Fitting a minibinder to a bacterial HEAT repeat protein

A lone phenylalanine sits among the leucines and isoleucines of a helical surface, with polar and charged side chains around them. That surface belongs to our target, a bacterial HEAT repeat domain-containing protein, and facing it is an 88-residue helical minibinder.

Target sequence: MTIIDKLATSLHRKDEGPNQELAKEIANRDDRAAVKELVDNLHHSDKNIQSDCIKVLYEIGDLQPSLIAEYIQEFVAMLDHKNNRLVWGL

Starting binder: KKKMQKRLKAMKKLAKAGSKTTSAEELYALAKEMEKEIDELMEEIEEDEEDDDEDREFMKELAELAKTAVEHIIEYAKKLIEKKKKAQ

Predicted complex (target, then binder):
């Protein structure tokens, strides 16, 4: 079972409860592997999964920002990648 | 969007330099510069009326996450600098 399986979208839920609960678990356990998995899935082809990953990461940032801070390079790279796709109209 | 391309390239360089520095003072300066770049990026995202709402929202959310990360780095660097001053 992966972190993605616990996201609201994967549980067929429309509320933020699953995402908020997951964020609390990850922050409380200092689970750096789970944070990496969420960051990796910012590339996910399903936009609902992408959105849930961002929401969980944002909630983790509110609880324990040190877990997020190490991924600043990845956040910037993803911004650049998305912007390049928009520039090329693809 | 081309304005954002140039900004994001500069931001990538700042993030890489920050990951390599061992100087708390340099880390602070780089992080403050990144904070300024993210604030400018957020304004550019809000001004871009040609993107659909879903794409704009993704860019906005990710930029906000990056800002949270940078604010933490700024505070971390400040604490390191203060520790050095009090180590006497």

Every structure and outcome here is computed, with nothing measured in a lab. Each candidate mutates the running best, initially the starting binder, and only improvements carry forward. Residues belong to the binder unless marked as the target's.

1. Problem: K1 touches target N83, L86 and V87, H72 meets target P65, S66 and A69, and I73 rests on target I72. What does K1Y/H72Y/I73L do? Solution: Computed binding goes down. Both tyrosines keep the old contacts, while L73 shifts from target I72 to target A69. That shift may matter, but no mutation is isolated.

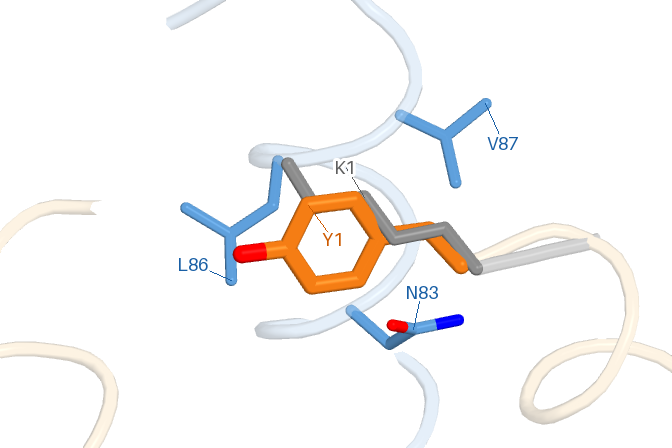
K1Y beside target N83, L86 and V87, with the old side chain gray, the new one orange and target residues blue. The close-ups each come from a single predicted structure, whose polar contacts are dashed; some don't hold up in repeat predictions, and the text doesn't count them.

2. Problem: K16 grazes target Q73, L41 meets target L79, and F58 lies against target Q50, I54, M78 and K82. How does K16R/L41P/F58L fare? Solution: It is predicted to bind far more weakly. R16 and P41 make no lasting contact, and L58 moves to target K47, Q50 and S51. Lost aromatic packing and a proline disrupting helix 2 are both plausible causes.

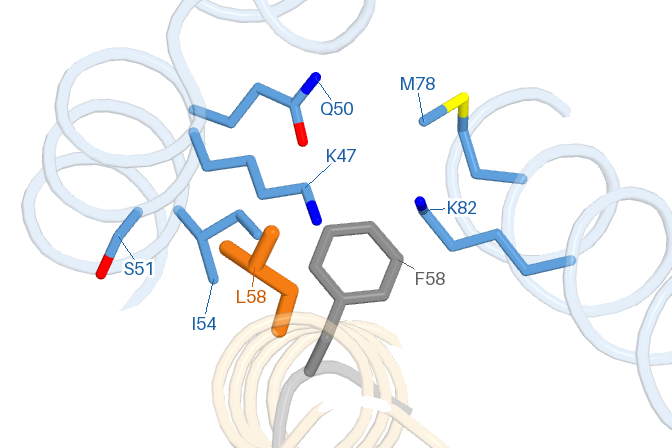
F58L among target K47, Q50, S51, I54, M78 and K82.

3. Problem: Q5 hydrogen-bonds to target N84 and touches target V87, while binder A69 nestles against target I68, A69 and I72. What about Q5G/A69M? Solution: The predicted effect is strongly negative. G5 loses contact, M69 reaches target G61, and K12's salt bridge to target D80 disappears. Glycine may loosen helix 1, and methionine may crowd a close approach.

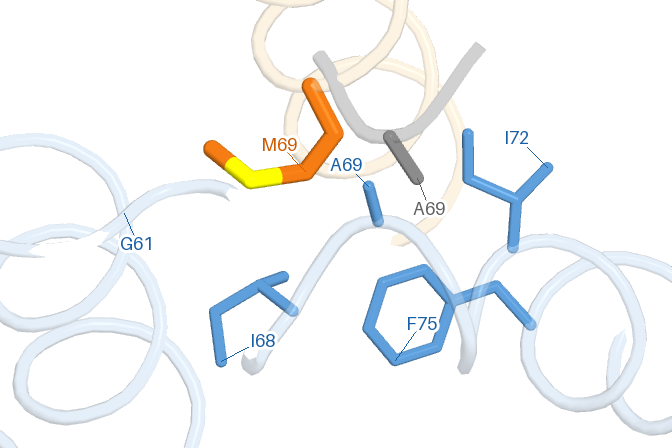
A69M near target G61, I68, A69, I72 and F75.

4. Problem: L65 contacts target L57, I68 and F75, a turn from where binder A69 meets target I68, A69 and I72. What follows from L65F/A69V? Solution: Computed binding drops sharply. F65 adds target I54 and Y58, but V69 retains only target I68, and neighboring E61, T68 and H72 lose contacts. The added bulk may prop helix 3 away.

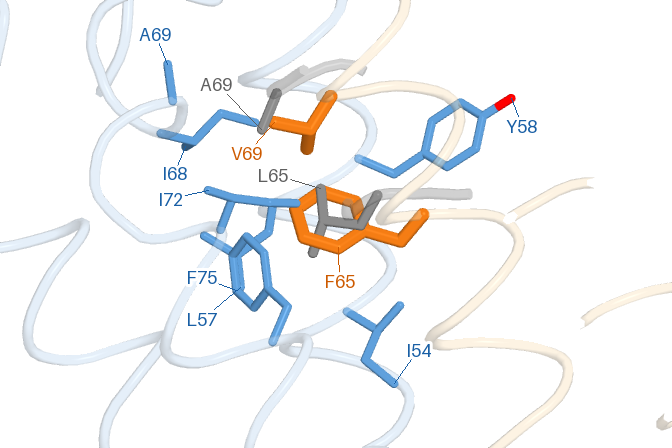
L65F/A69V with target I54, L57, Y58, I68 and F75.

5. Problem: K1 touches target L86 and V87 and forms a backbone hydrogen bond with target N83, which M4 also touches. Does K1S/M4V matter? Solution: It is predicted to be harmless. S1 keeps the hydrogen bond and V4 still meets target N83, so the packing lost at position 1 seems dispensable.

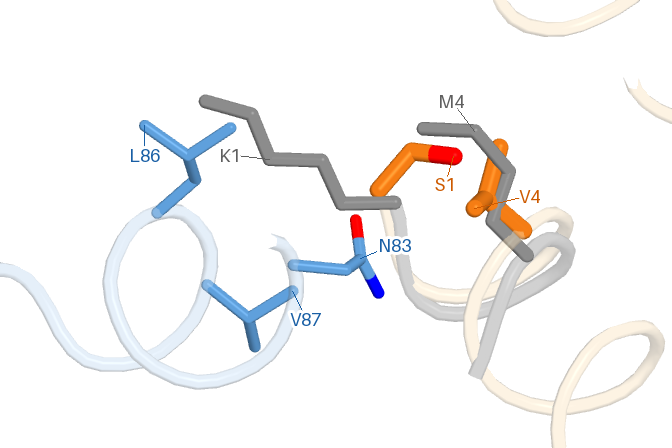
K1S/M4V beside target N83, L86 and V87.

6. Problem: K12 lies on target V76 and forms a salt bridge with target D80, while E54 brushes target K47. What does K12P/E54Q bring? Solution: It is predicted to be harmful. Q54 settles against target K47, but P12 loses both lysine contacts, and Q5 loses its hydrogen bond. Proline removes the charge and probably distorts helix 1.

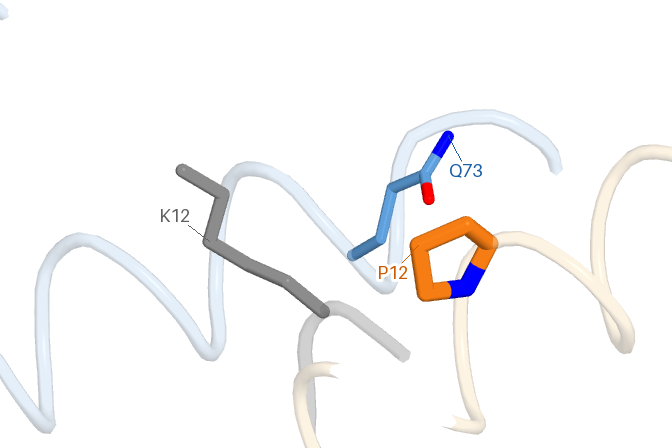
K12P near target Q73, with the old binder laid onto the new pose.

7. Problem: L62 sits on target F75, M78 and L79, and H72 on target P65, S66 and A69. How does L62M/H72Q compare? Solution: Computed binding holds steady. M62 additionally reaches target L42 and I54, and Q72 keeps histidine's partners. Flexible methionine seems to fit, though extra contacts alone do not ensure a gain.

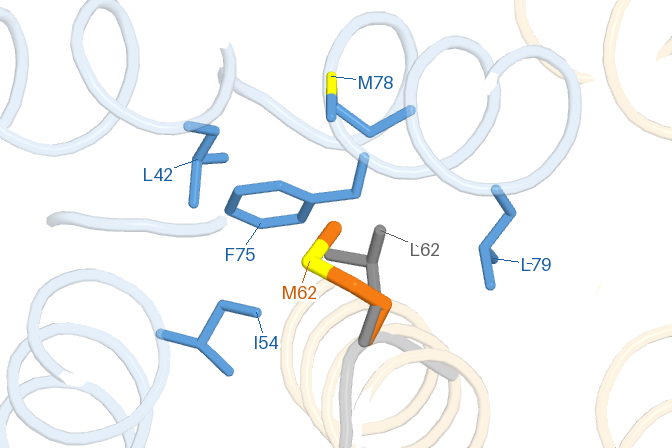
L62M among target L42, I54, F75, M78 and L79.

8. Problem: E64 skims target Y58, and T68 meets target G61. What happens with E64I/T68S? Solution: The predicted effect is neutral. I64 leans on target Y58, while the smaller S68 loses contact. A gain and a loss may cancel.

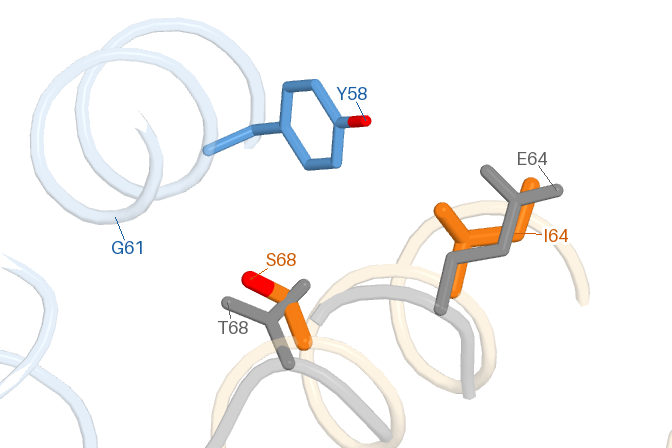
E64I/T68S beside target Y58 and G61.

9. Problem: A15 touches target Q73, and I73 touches target I72. What does A15T/I73V change? Solution: Predicted binding stays about level. T15 keeps its partner, and V73 only grazes target A69 and I72, suggesting that both positions tolerate modest size changes.

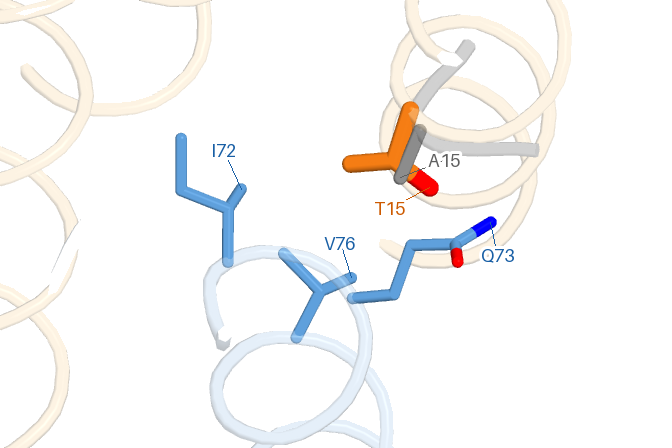
A15T near target I72, Q73 and V76.

10. Problem: A63 has only glancing contact with target L79, as does E64 with target Y58. How does A63S/E64A do? Solution: Computed binding goes up, making this the running best. Both contacts stay marginal. Elsewhere, M34 gains target V76 and binder A69 gains target F75, while L41 and E61 lose packing. The contacts do not clearly explain the gain.

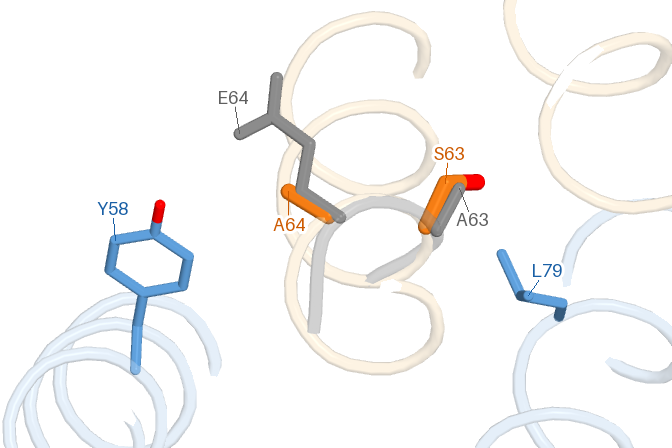
A63S/E64A with target Y58 and L79.

11. Problem: S63 brushes target L79, and binder A69 now sits against target A69, I72 and F75. What comes of S63V/A69R? Solution: It is predicted to be very harmful. The binder cannot be placed reliably, so there are no new contacts to read. A long, charged arginine probably suits this close, nonpolar spot poorly, though V63 may contribute.

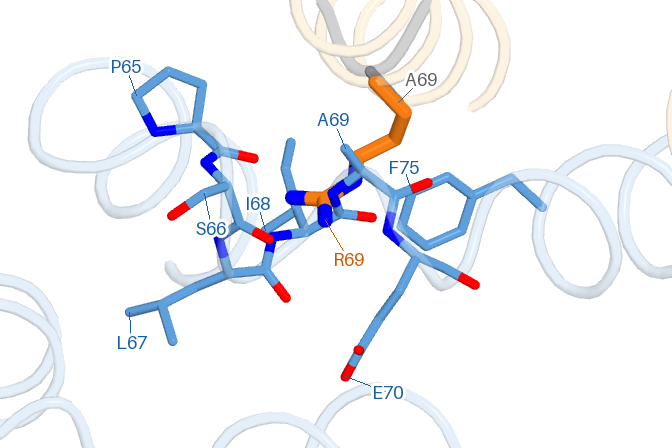
A69R laid onto the earlier design's pose, near target P65, I68, A69 and F75.

12. Problem: L8 contacts target L79, D80 and N83, and T68 contacts target G61 and I68. What about L8I/T68L? Solution: This candidate is predicted to bind more tightly and becomes the running best. I8 keeps the same partners, while L68 trades target I68 for target Y58. Leucine against the aromatic ring is a plausible reason, although neither mutation is tested alone.

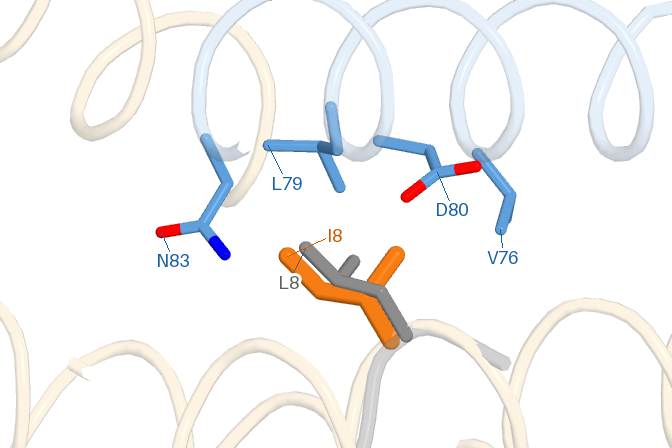
L8I among target V76, L79, D80 and N83.

13. Problem: Q5 hydrogen-bonds to target N84, L62 covers target I54, F75, M78 and L79, and L65 meets target L57 and F75. How does Q5H/L62M/L65V fare? Solution: The predicted effect is positive, and all three mutations carry forward. H5 keeps the hydrogen bond, M62 adds target L42, and V65 exchanges target L57 for target Y58. Since L62M is neutral alongside H72Q, the gain may come from the other mutations or the combination.

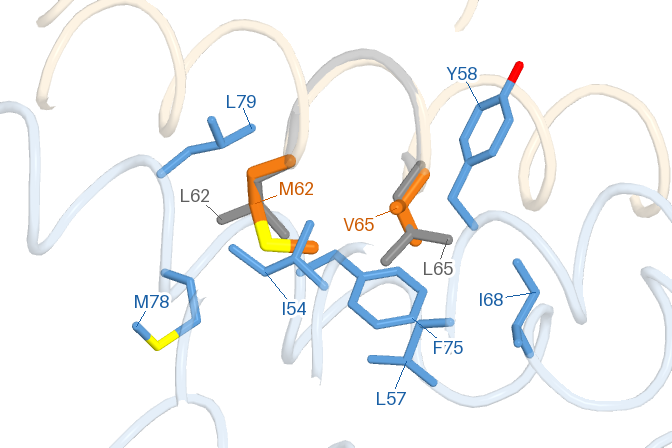
L62M/L65V facing target I54, L57, Y58, F75, M78 and L79.

14. Problem: F58 contacts target Q50, I54, M78 and K82, I73 meets target I72, and K84 has no regular target partner. What does F58Y/I73V/K84E do? Solution: Computed binding hardly moves. Y58 keeps the ring's contacts and hydrogen-bonds to the backbone of target L42, V73 loosens, and E84 stays free. Polar contacts lost by H5 and K9 may offset the new bond.

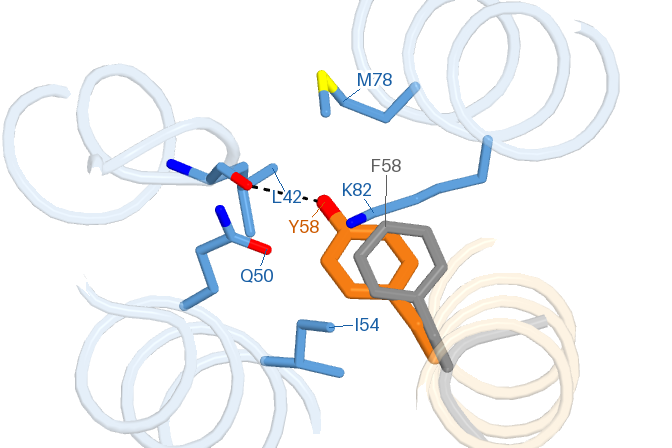
F58Y among target L42, Q50, I54, M78 and K82.

15. Problem: K16 grazes target Q73, D55 touches target L86 and forms a salt bridge with target K82, and I73 meets target I72. Does K16L/D55V/I73M matter? Solution: It is predicted to be harmless. L16 and M73 keep the old contacts, and V55 retains both partners without the salt bridge, which therefore seems optional.

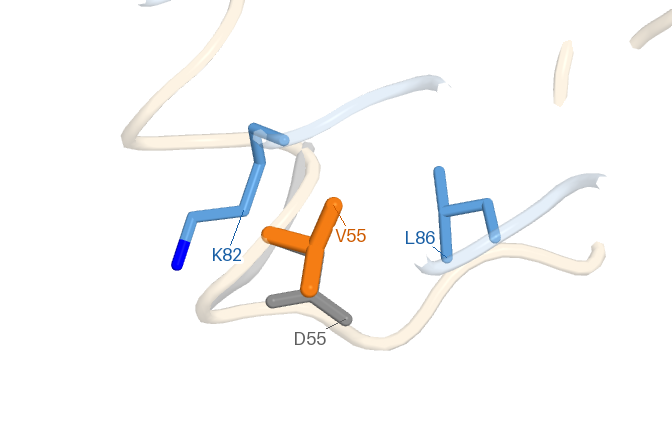
D55V beside target K82 and L86.

16. Problem: K16 skims target Q73, and V65 rests on target Y58 and F75. What follows from K16Q/V65I? Solution: The predicted effect is negligible. Q16 stays peripheral, and I65 adds target I54 while binder A69 loses target F75. The extra carbon seems merely to redistribute packing.

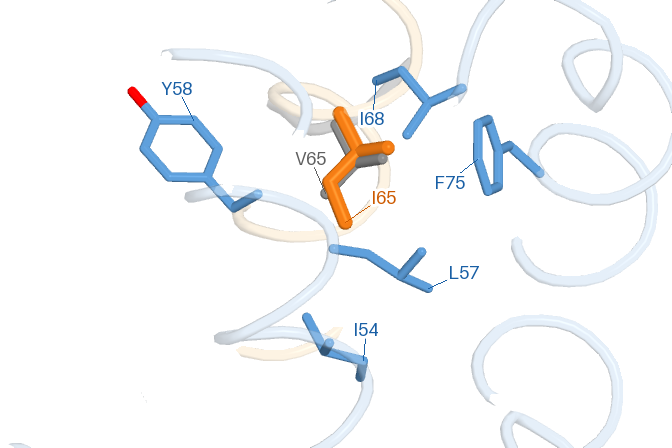
V65I near target I54, L57, Y58, I68 and F75.

17. Problem: K16 brushes target Q73, and H72 lies against target P65, S66 and A69. How does K16L/H72Q compare? Solution: Computed binding is essentially unchanged. Both replacements keep their predecessors' contacts, suggesting that neither the charge at 16 nor the ring at 72 is needed.

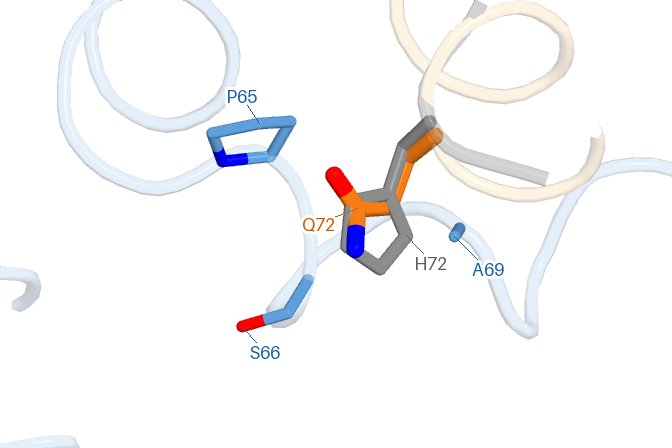
H72Q beside target P65, S66 and A69.

The overall best is candidate 13, which carries Q5H/L8I/L62M/A63S/E64A/L65V/T68L and is predicted to bind far more tightly than the start, with a confidently modelled interface.

Final binder: KKKMHKRIKAMKKLAKAGSKTTSAEELYALAKEMEKEIDELMEEIEEDEEDDDEDREFMKEMSAVAKLAVEHIIEYAKKLIEKKKKAQ

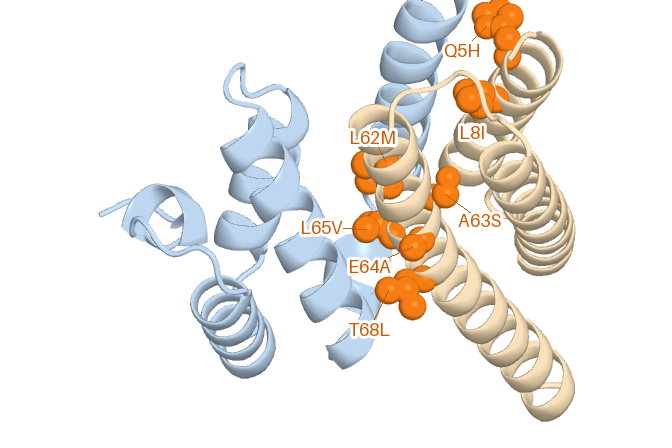
The final complex, with the target pale blue, the binder pale orange and side chains that differ from the start as orange spheres.

What does this target want? The predictions favor a nonpolar face on helix 3, laid across target I54, Y58, F75, M78 and L79. On the binder, that means an aromatic ring at 58, methionine or leucine at 62, valine or isoleucine at 65, leucine at 68 and alanine at 69, with small residues at 63 and 64. Helix 1 adds a hydrogen-bonding side chain at 5 for target N84, an aliphatic one at 8 for target L79, and lysines at 9 and 12 for target D80. Binder positions 16 and 55 look more forgiving.

The predictions disfavor proline or glycine at the helical positions tried, phenylalanine at 65 and, most consistently, anything larger than alanine at 69. Because every candidate combines mutations, these preferences remain inferences.